A nanobody interface with the toxin YafQ

The surface covered by this nanobody is largely a stretch of β-sheet, bordered by loops and part of a helix, on a bacterial YafQ family toxin from a type II toxin-antitoxin system. It presents aromatic side chains alongside amides and acids.

The target sequence is: MLNLNWSSKYKKDFKNCIKRNYDLSLIETVINTLRIPEPLPAKYYNHLLQGDYKGCQECHIAPDWLLIYQVFDNELYLIRTGTHSDLFE

The starting nanobody sequence is: QVQLVESGGGVVQPGRSLRLSCAASGFIDSFINMGWYRQAPGKQRELVARISIASGSTNYADSVKGRFTISRDNSKNTMYLQMNSLKPEDTAVYYCAAVRLRRGGRLYRYWGQGTQVTVSS

Folding the sequences together gives this model.
């Protein structure tokens, strides 16, 4: 399994998810799946990002709940999480 | 500008200890992890120890587990590597490294200039 890293922005984003009473088991499941270096199941709609997050991928934890991540030097880096508005507006 | 400056290297006899320091400056709030790598002549650079900035969790190469300890002093923006029970095979140039999240979501690894550690009788 890939070693897990996260940014200080991700840490703040995650605290916001807690404040919003999001079901944290959903993001835990996605993260554990991402730590296996195999293609992500299609239900998570992962894709490469362009522009400001070039080099990162996005996947869908739930409706309007996104995870931005990147595999770098064989480790999983969690960059941001939150609503589309939180991340792109 | 990110700067990483190592110190504490030297020549010691087997079984002795050294402590390496890495003073960090520039964009430290965007660091994700810091670590120590080493490179002996003719060999590839290898990870020795790493510490997560957000969680404080650590990882070690098998060859140094139980002998080396990585730590940070957040008040001084300084990372340390305590090296106990040194062996001749620990002889290498030791590099401080940090992974930073740059604008645009890009990850980048930064390196110090290195400090020589020599373990010989």
């Amino acid at each position: 399994m890939l070693n897990l890293n996260w940014s200080s922005k991700y840490k703040k984003d995650f605290k916001n998810c807690i404040k919003r009473n999001y079901d944290l088991s959903l993001i835990e499941t996605v993260i554990n799946t991402l730590r296996i270096p195999e293609p992500l199941p299609a239900k998570y709609y992962n894709h490469l990002l362009q522009g400001d997050y070039k080099g990162c991928q996005e996947c869908h934890i739930a409706p309007d709940w996104l995870l931005i991540y990147q595999v770098f030097d064989n480790e999983l880096y969690l960059i941001r999480t939150g609503t589309h508005s939180d991340l792109f507006e | 500008q990110v700067q990483l400056v190592e110190s504490g290297g030297g020549v010691v006899q087997p079984g002795r200890s050294l402590r390496l320091s890495c003073a960090a400056s520039g964009f430290i709030d965007s660091f994700i992890n810091m670590g120590w790598y080493r490179q002996a002549p003719g060999k590839q650079r290898e990870l020795v120890a790493r510490i997560s900035i957000a969680s404080g969790s650590t990882n070690y190469a098998d060859s140094v587990k139980g002998r080396f300890t990585i730590s940070r002093d957040n008040s001084k923006n300084t990372m340390y590597l305590q090296m106990n029970s040194l062996k001749p095979e620990d002889t290498a140039v030791y590099y401080c490294a940090a992974v930073r999240l740059r604008r645009g979501g890009r990850l980048y690894r930064y390196w110090g200039q290195g400090t020589q550690v020599t373990v010989s009788s």

Residues are numbered sequentially along each chain, without an antibody scheme. All structures and binding effects here are model predictions, and experiments might show otherwise.

At the outset, the binder's CDR1 meets target Asn5, Ser7 and Tyr77, and its CDR2 reaches Trp6 and Glu75. CDR3 lies across target Gln70, Phe72, Tyr77 and Ile79, with polar links to Asp52 and Asp73. Each mutant is made from, and compared with, the parent sequence, meaning the best design so far.

1. Against the target, V99H with R109Y makes for a far worse predicted binder. In the parent sequence, Val99 rests against target Phe72 and Tyr77, while Arg109 forms a salt bridge with target Asp73. The mutant cannot be placed reliably on the toxin. A larger, polar histidine may fit the aromatic patch poorly, and tyrosine lacks the charge for the bridge, but the two effects cannot be separated.

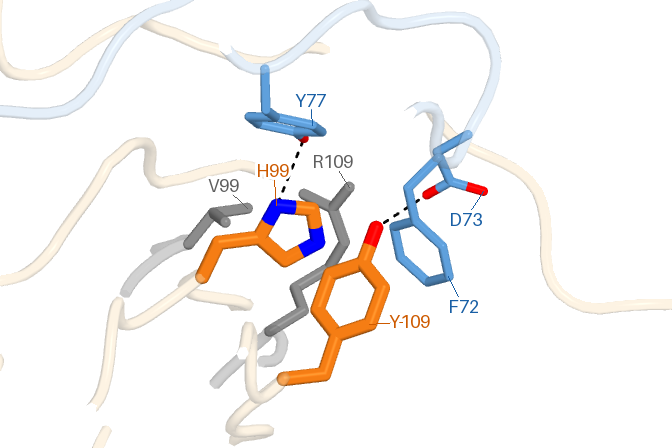
V99H and R109Y beside target Phe72, Asp73 and Tyr77, with old side chains gray, new ones orange and target residues blue. Each close-up shows one of several predicted models, with close polar atoms joined by dashes; a bond that most other predictions lack is treated as absent in the text.

2. With N33I and L107T, predicted binding suffers severely. Binder Asn33 hydrogen-bonds to target Asn5 and Tyr77, and binder Leu107 lies against target Gln70, Phe72 and Tyr77. No dependable arrangement emerges for the mutant. Isoleucine has no side-chain hydrogen bonding and threonine offers less nonpolar surface, so either could be responsible.

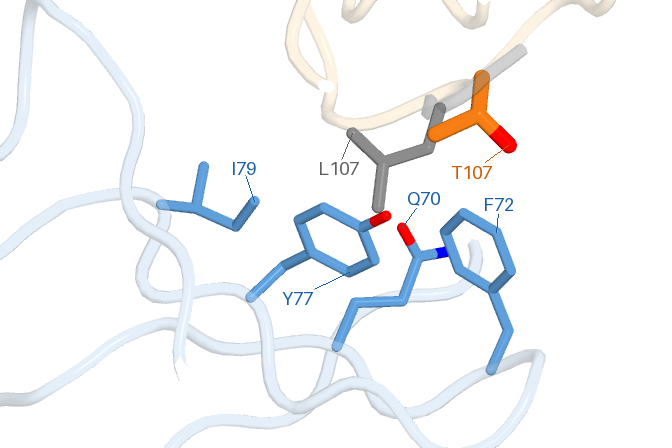
L107T with target Gln70, Phe72, Tyr77 and Ile79.

3. Introduced into CDR3, Y108R gives an improved predicted affinity. Tyrosine and arginine both only graze target Phe72, so the contacts do not explain the gain. The mutation is carried forward.

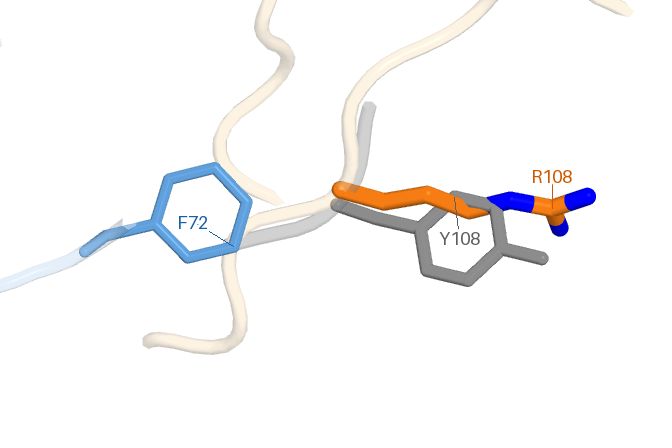
Y108R beside target Phe72.

4. Following G104L and R109N, the modelled complex shows greatly impaired binding. Binder Gly104 skirts the target loop from Asp52 to Lys54, and binder Arg109 pairs with target Asp73; the mutant's contacts are too uncertain to describe. Leucine may restrict the shape of CDR3, and asparagine cannot keep the salt bridge. As in mutant 1, the loss of Arg109 is suspect but not isolated.

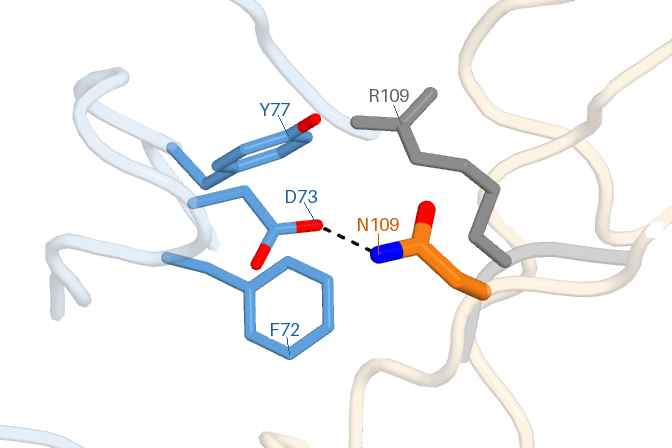
R109N with target Phe72, Asp73 and Tyr77.

5. Against the toxin, G105H makes for an essentially unchanged binder in the prediction. This CDR3 position keeps its backbone hydrogen bond to target Gln70, while histidine adds a bond to the backbone of target Asp52 and packing against Tyr53 and Ile79. The cost of burying a polar ring may offset these additions. The parent sequence keeps glycine.

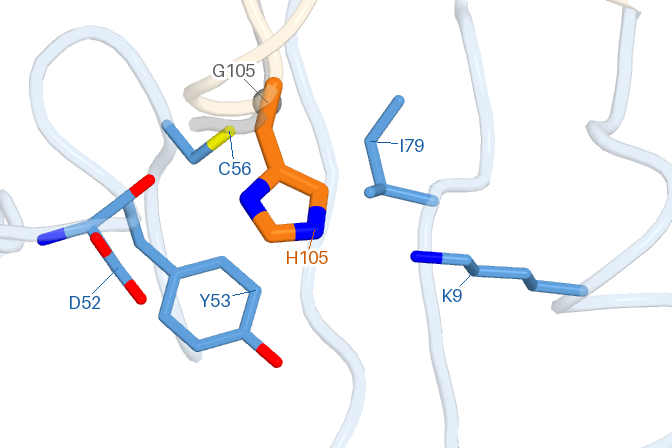
G105H among target Lys9, Asp52, Tyr53, Cys56 and Ile79.

6. With I28T in CDR1 and S52V in CDR2, computed binding improves. Position 28 has no lasting contact with the target before or after. Binder Ser52 has none either, but valine settles against target Asn5, and nearby binder Arg50 gains packing against target Asn3 and a hydrogen bond to the Leu4 backbone. This suggests a snugger CDR2, although neither mutation is tested alone. Both enter the parent sequence.

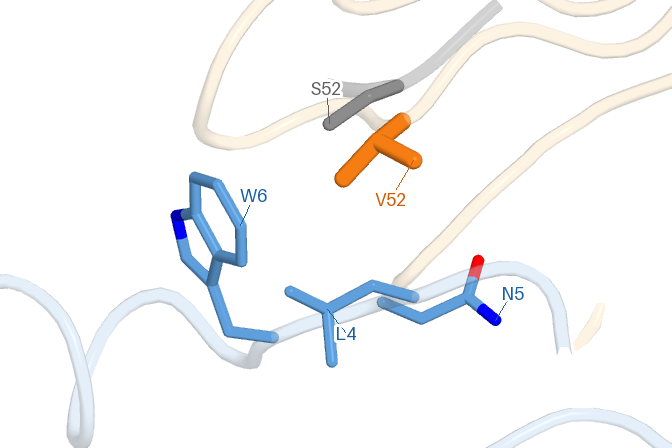
S52V with target Leu4, Asn5 and Trp6.

7. Introduced into CDR1, N33T gives a severely compromised predicted affinity. Threonine still hydrogen-bonds to target Asn5, and also leans against it, but the bond to Tyr77 disappears. Binder Val52 meanwhile shifts from target Asn5 to Trp6. The longer amide of asparagine probably bridges the strands carrying Asn5 and Tyr77 in a way that a hydroxyl cannot.

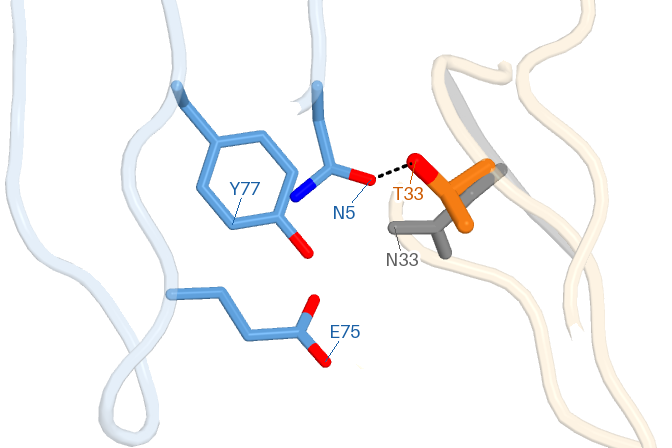
N33T with target Asn5, Glu75 and Tyr77.

8. Following R106Q in CDR3, the modelled complex shows roughly unchanged binding. Either side chain merely brushes target Lys54, so the positive charge appears dispensable. Binder Ala54 gains contact with target Lys11 without evident benefit, and the mutation is not retained.

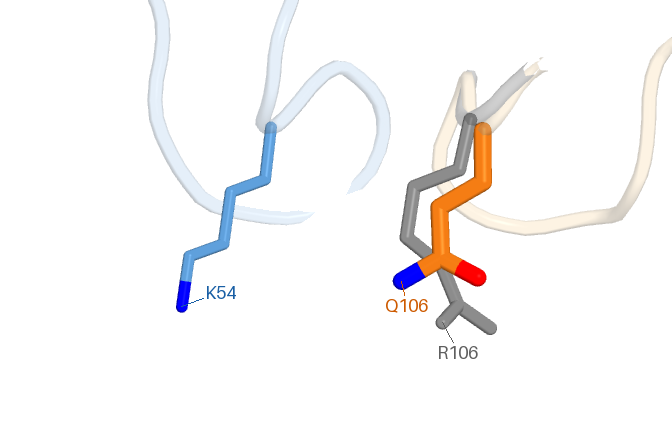
R106Q beside target Lys54.

9. Against the target, V52E with R108Y makes for a worse predicted binder. Glutamate preserves the contact with target Asn5 and adds a hydrogen bond to the Trp6 backbone, while binder Ile32 also reaches Asn5. Position 108 still only grazes target Phe72. Reversing the favorable Y108R could account for the decline, though partly burying a carboxylate may also contribute.

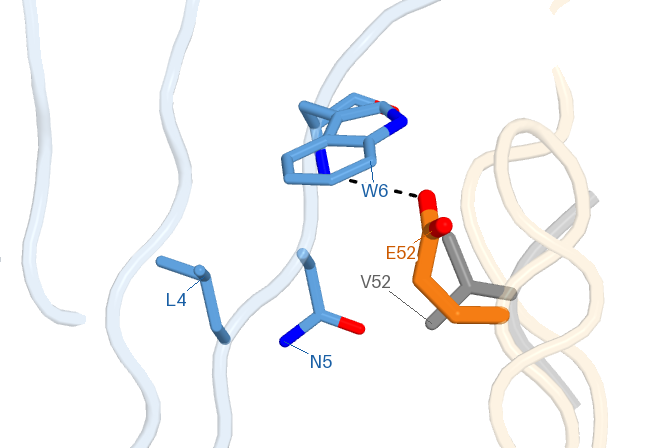
V52E with target Leu4, Asn5 and Trp6.

10. With I32M in CDR1, predicted binding suffers. Methionine retains the contacts of isoleucine with target Ser7 and Tyr77 and extends to Trp6. The extra reach brings no advantage, perhaps because a flexible chain costs more to immobilize than a compact, branched one.

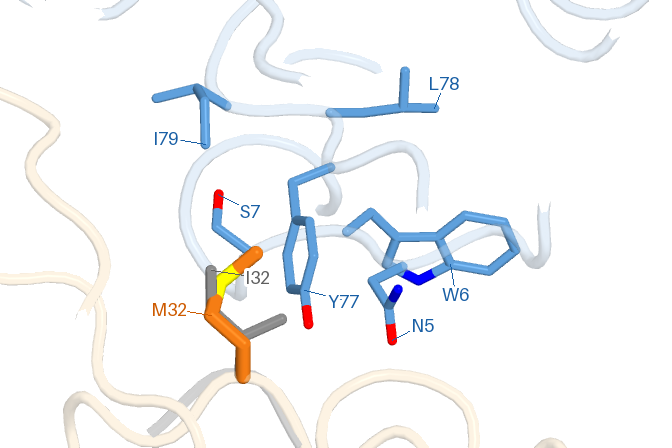
I32M among target residues including Trp6, Ser7 and Tyr77.

11. Introduced into CDR3, L107W gives a greatly compromised computed affinity. Leucine fits against target Gln70, Phe72 and Tyr77, whereas the tryptophan mutant finds no trustworthy binding position. The indole is probably too bulky for this site, suggesting that shape matters as well as hydrophobicity.

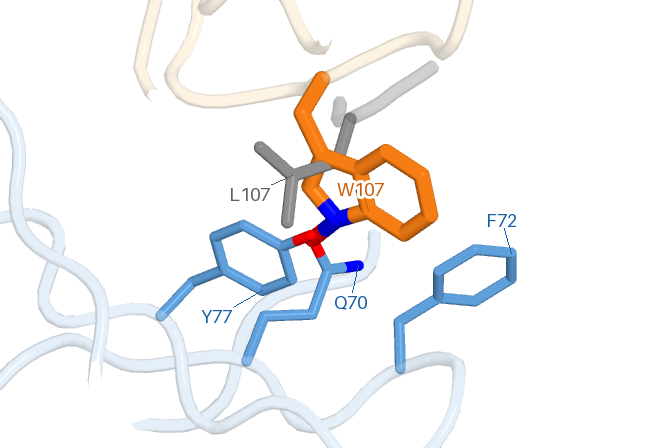
L107W with target Gln70, Phe72 and Tyr77.

12. Following N33P and S55I, the complex shows severely impaired predicted binding. In the parent sequence, Asn33 bonds to target Asn5 and Tyr77 and Ser55 touches target Trp6; the mutant's placement is unresolved. Proline removes the amide and constrains the backbone. That fits the sensitivity seen in mutant 7, but Ile55 may share responsibility.

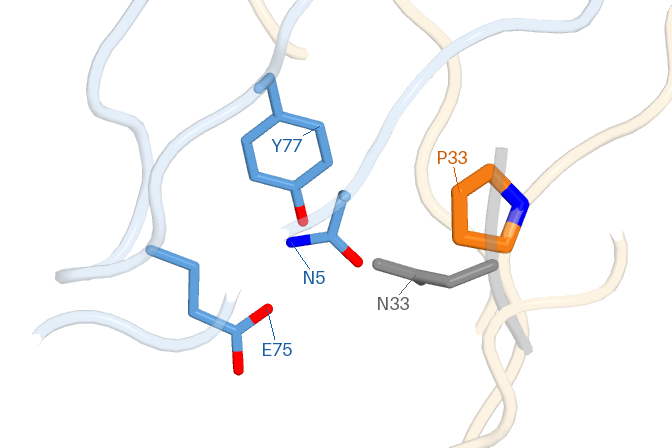
N33P laid onto the parent's pose, with target Asn5, Glu75 and Tyr77.

13. Against the toxin, R50Y in CDR2 makes for a binder of about the same predicted strength. Tyrosine keeps the contact with target Asn3 and the bond to the Leu4 backbone, but gives up the Asn5 hydrogen bond and the Glu75 salt bridge. New packing may compensate, as binder Asn33 meets target Asn5 and binder Val52 and Ser57 meet target Trp6. The parent sequence keeps arginine.

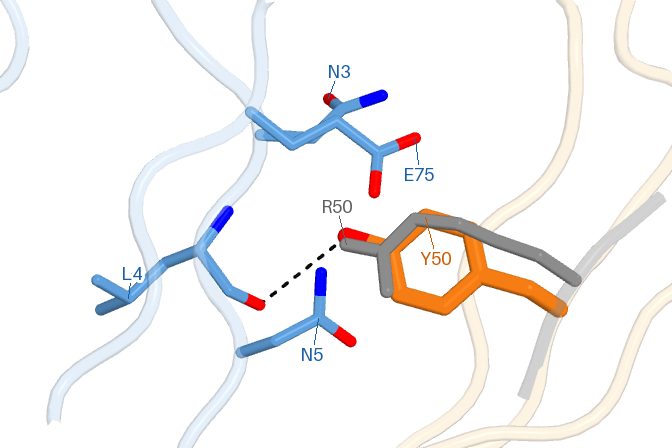
R50Y with target Asn3, Leu4, Asn5 and Glu75.

14. With S55N in CDR2, modelled binding improves. Asparagine lies against target Trp6, as serine does, and the new contacts arise elsewhere: binder Ala54 meets target Trp6 and Lys11, and binder Ile32 meets target Asn5. The benefit may therefore come from how the loop is seated. This mutant becomes the parent sequence.

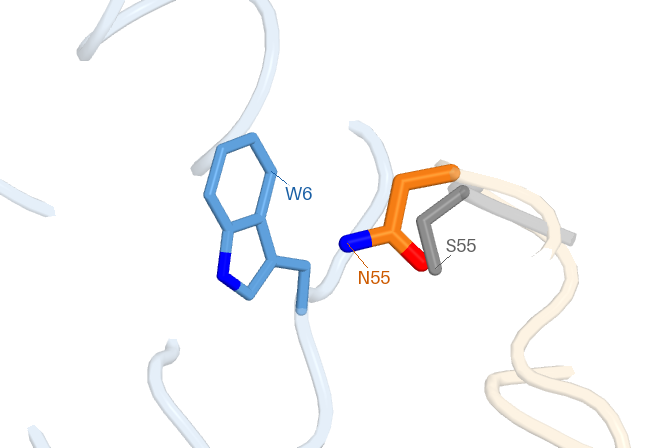
S55N beside target Trp6.

15. Introduced into CDR2, S57E leaves the predicted affinity approximately conserved. Serine has no persistent partner, and glutamate scarcely reaches target Leu4, so the charge probably stays in solvent. Serine is kept.

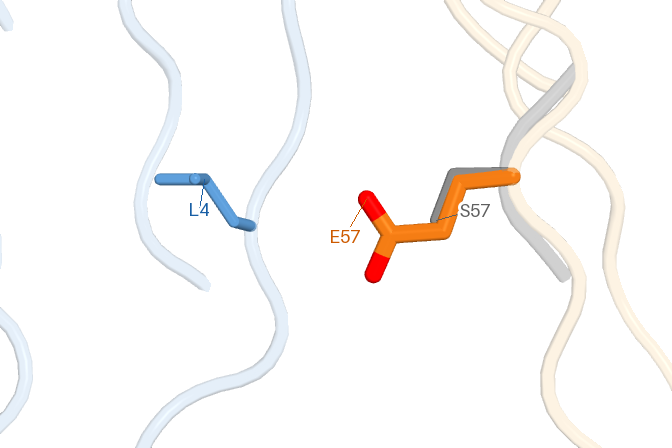
S57E beside target Leu4.

16. Following R50Y, now in a parent sequence containing Asn55, the modelled complex shows impaired binding. Tyrosine again forfeits the salt bridge to target Glu75 and the hydrogen bond to Asn5, though it rests against the latter, and the packing gains of mutant 13 recur. This time binder Ala54 also loses target Trp6, and binder Asn59 loses its hydrogen bond and packing with target Asn3. The same mutation seems to cost more once neighboring residues have more to lose.

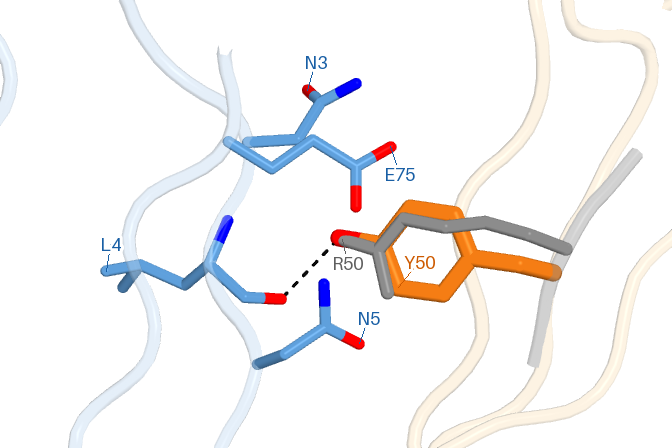
R50Y with target Asn3, Leu4, Asn5 and Glu75.

17. Against the target, V52F makes for a far worse predicted binder. Phenylalanine still touches target Asn5, but binder Arg50 loses its packing against target Asn3 and its hydrogen bonds to Asn5 and the Leu4 backbone. The large ring probably pushes the arginine away from this strand.

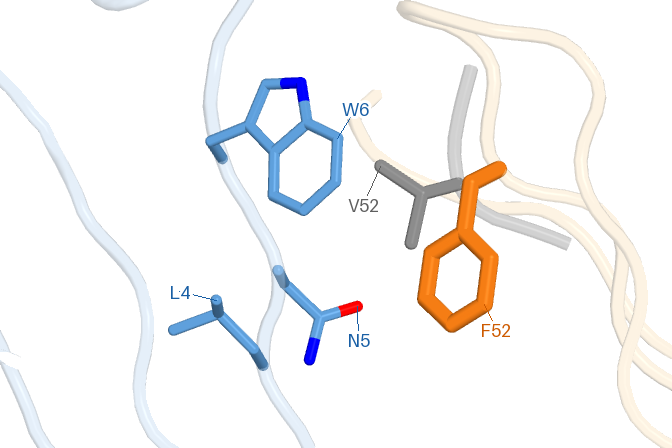
V52F with target Leu4, Asn5 and Trp6.

The best design is mutant 14, which carries I28T, S52V, S55N and Y108R. It is predicted to bind far better than the starting nanobody, and its interface is modelled with confidence.

Its sequence is: QVQLVESGGGVVQPGRSLRLSCAASGFTDSFINMGWYRQAPGKQRELVARIVIANGSTNYADSVKGRFTISRDNSKNTMYLQMNSLKPEDTAVYYCAAVRLRRGGRLRRYWGQGTQVTVSS

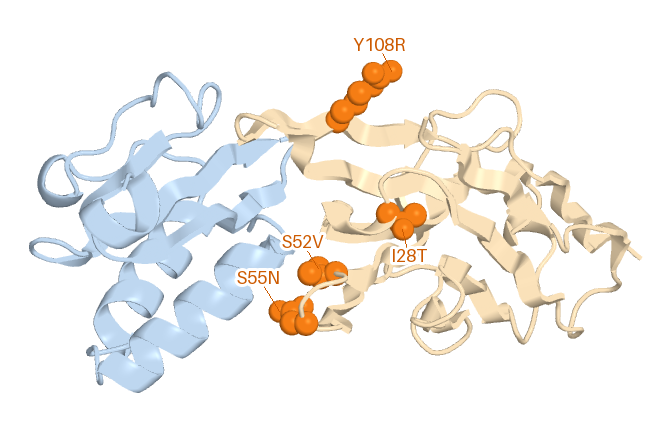
The final complex, with the target pale blue, the binder pale orange and side chains that differ from the start as orange spheres.

The predictions favor a binder that meets the target's aromatic patch with moderately sized aliphatic side chains: Val99 and Leu107 against target Phe72 and Tyr77, Ile32 against Tyr77, and the untested Leu101 against Ile79. They strongly favor Asn33 as a polar bridge between target Asn5 and Tyr77. Binder Arg109 opposite target Asp73 also appears worth keeping, although it, like Val99, is changed only alongside another mutation.

Along the target's N-terminal strand, the favored CDR2 has Arg50 reaching Leu4, Asn5 and Glu75, a small valine at 52 beside Asn5, and asparagine at 55 beside Trp6. Arginine is preferred to tyrosine at binder position 108 for reasons the contacts leave open, while positions 57, 105 and 106 tolerate the substitutions tried. The predictions argue against large aromatic rings at 52 or 107, methionine at 32 and loss of the amide at 33, and against assuming that added contacts alone make a better binder.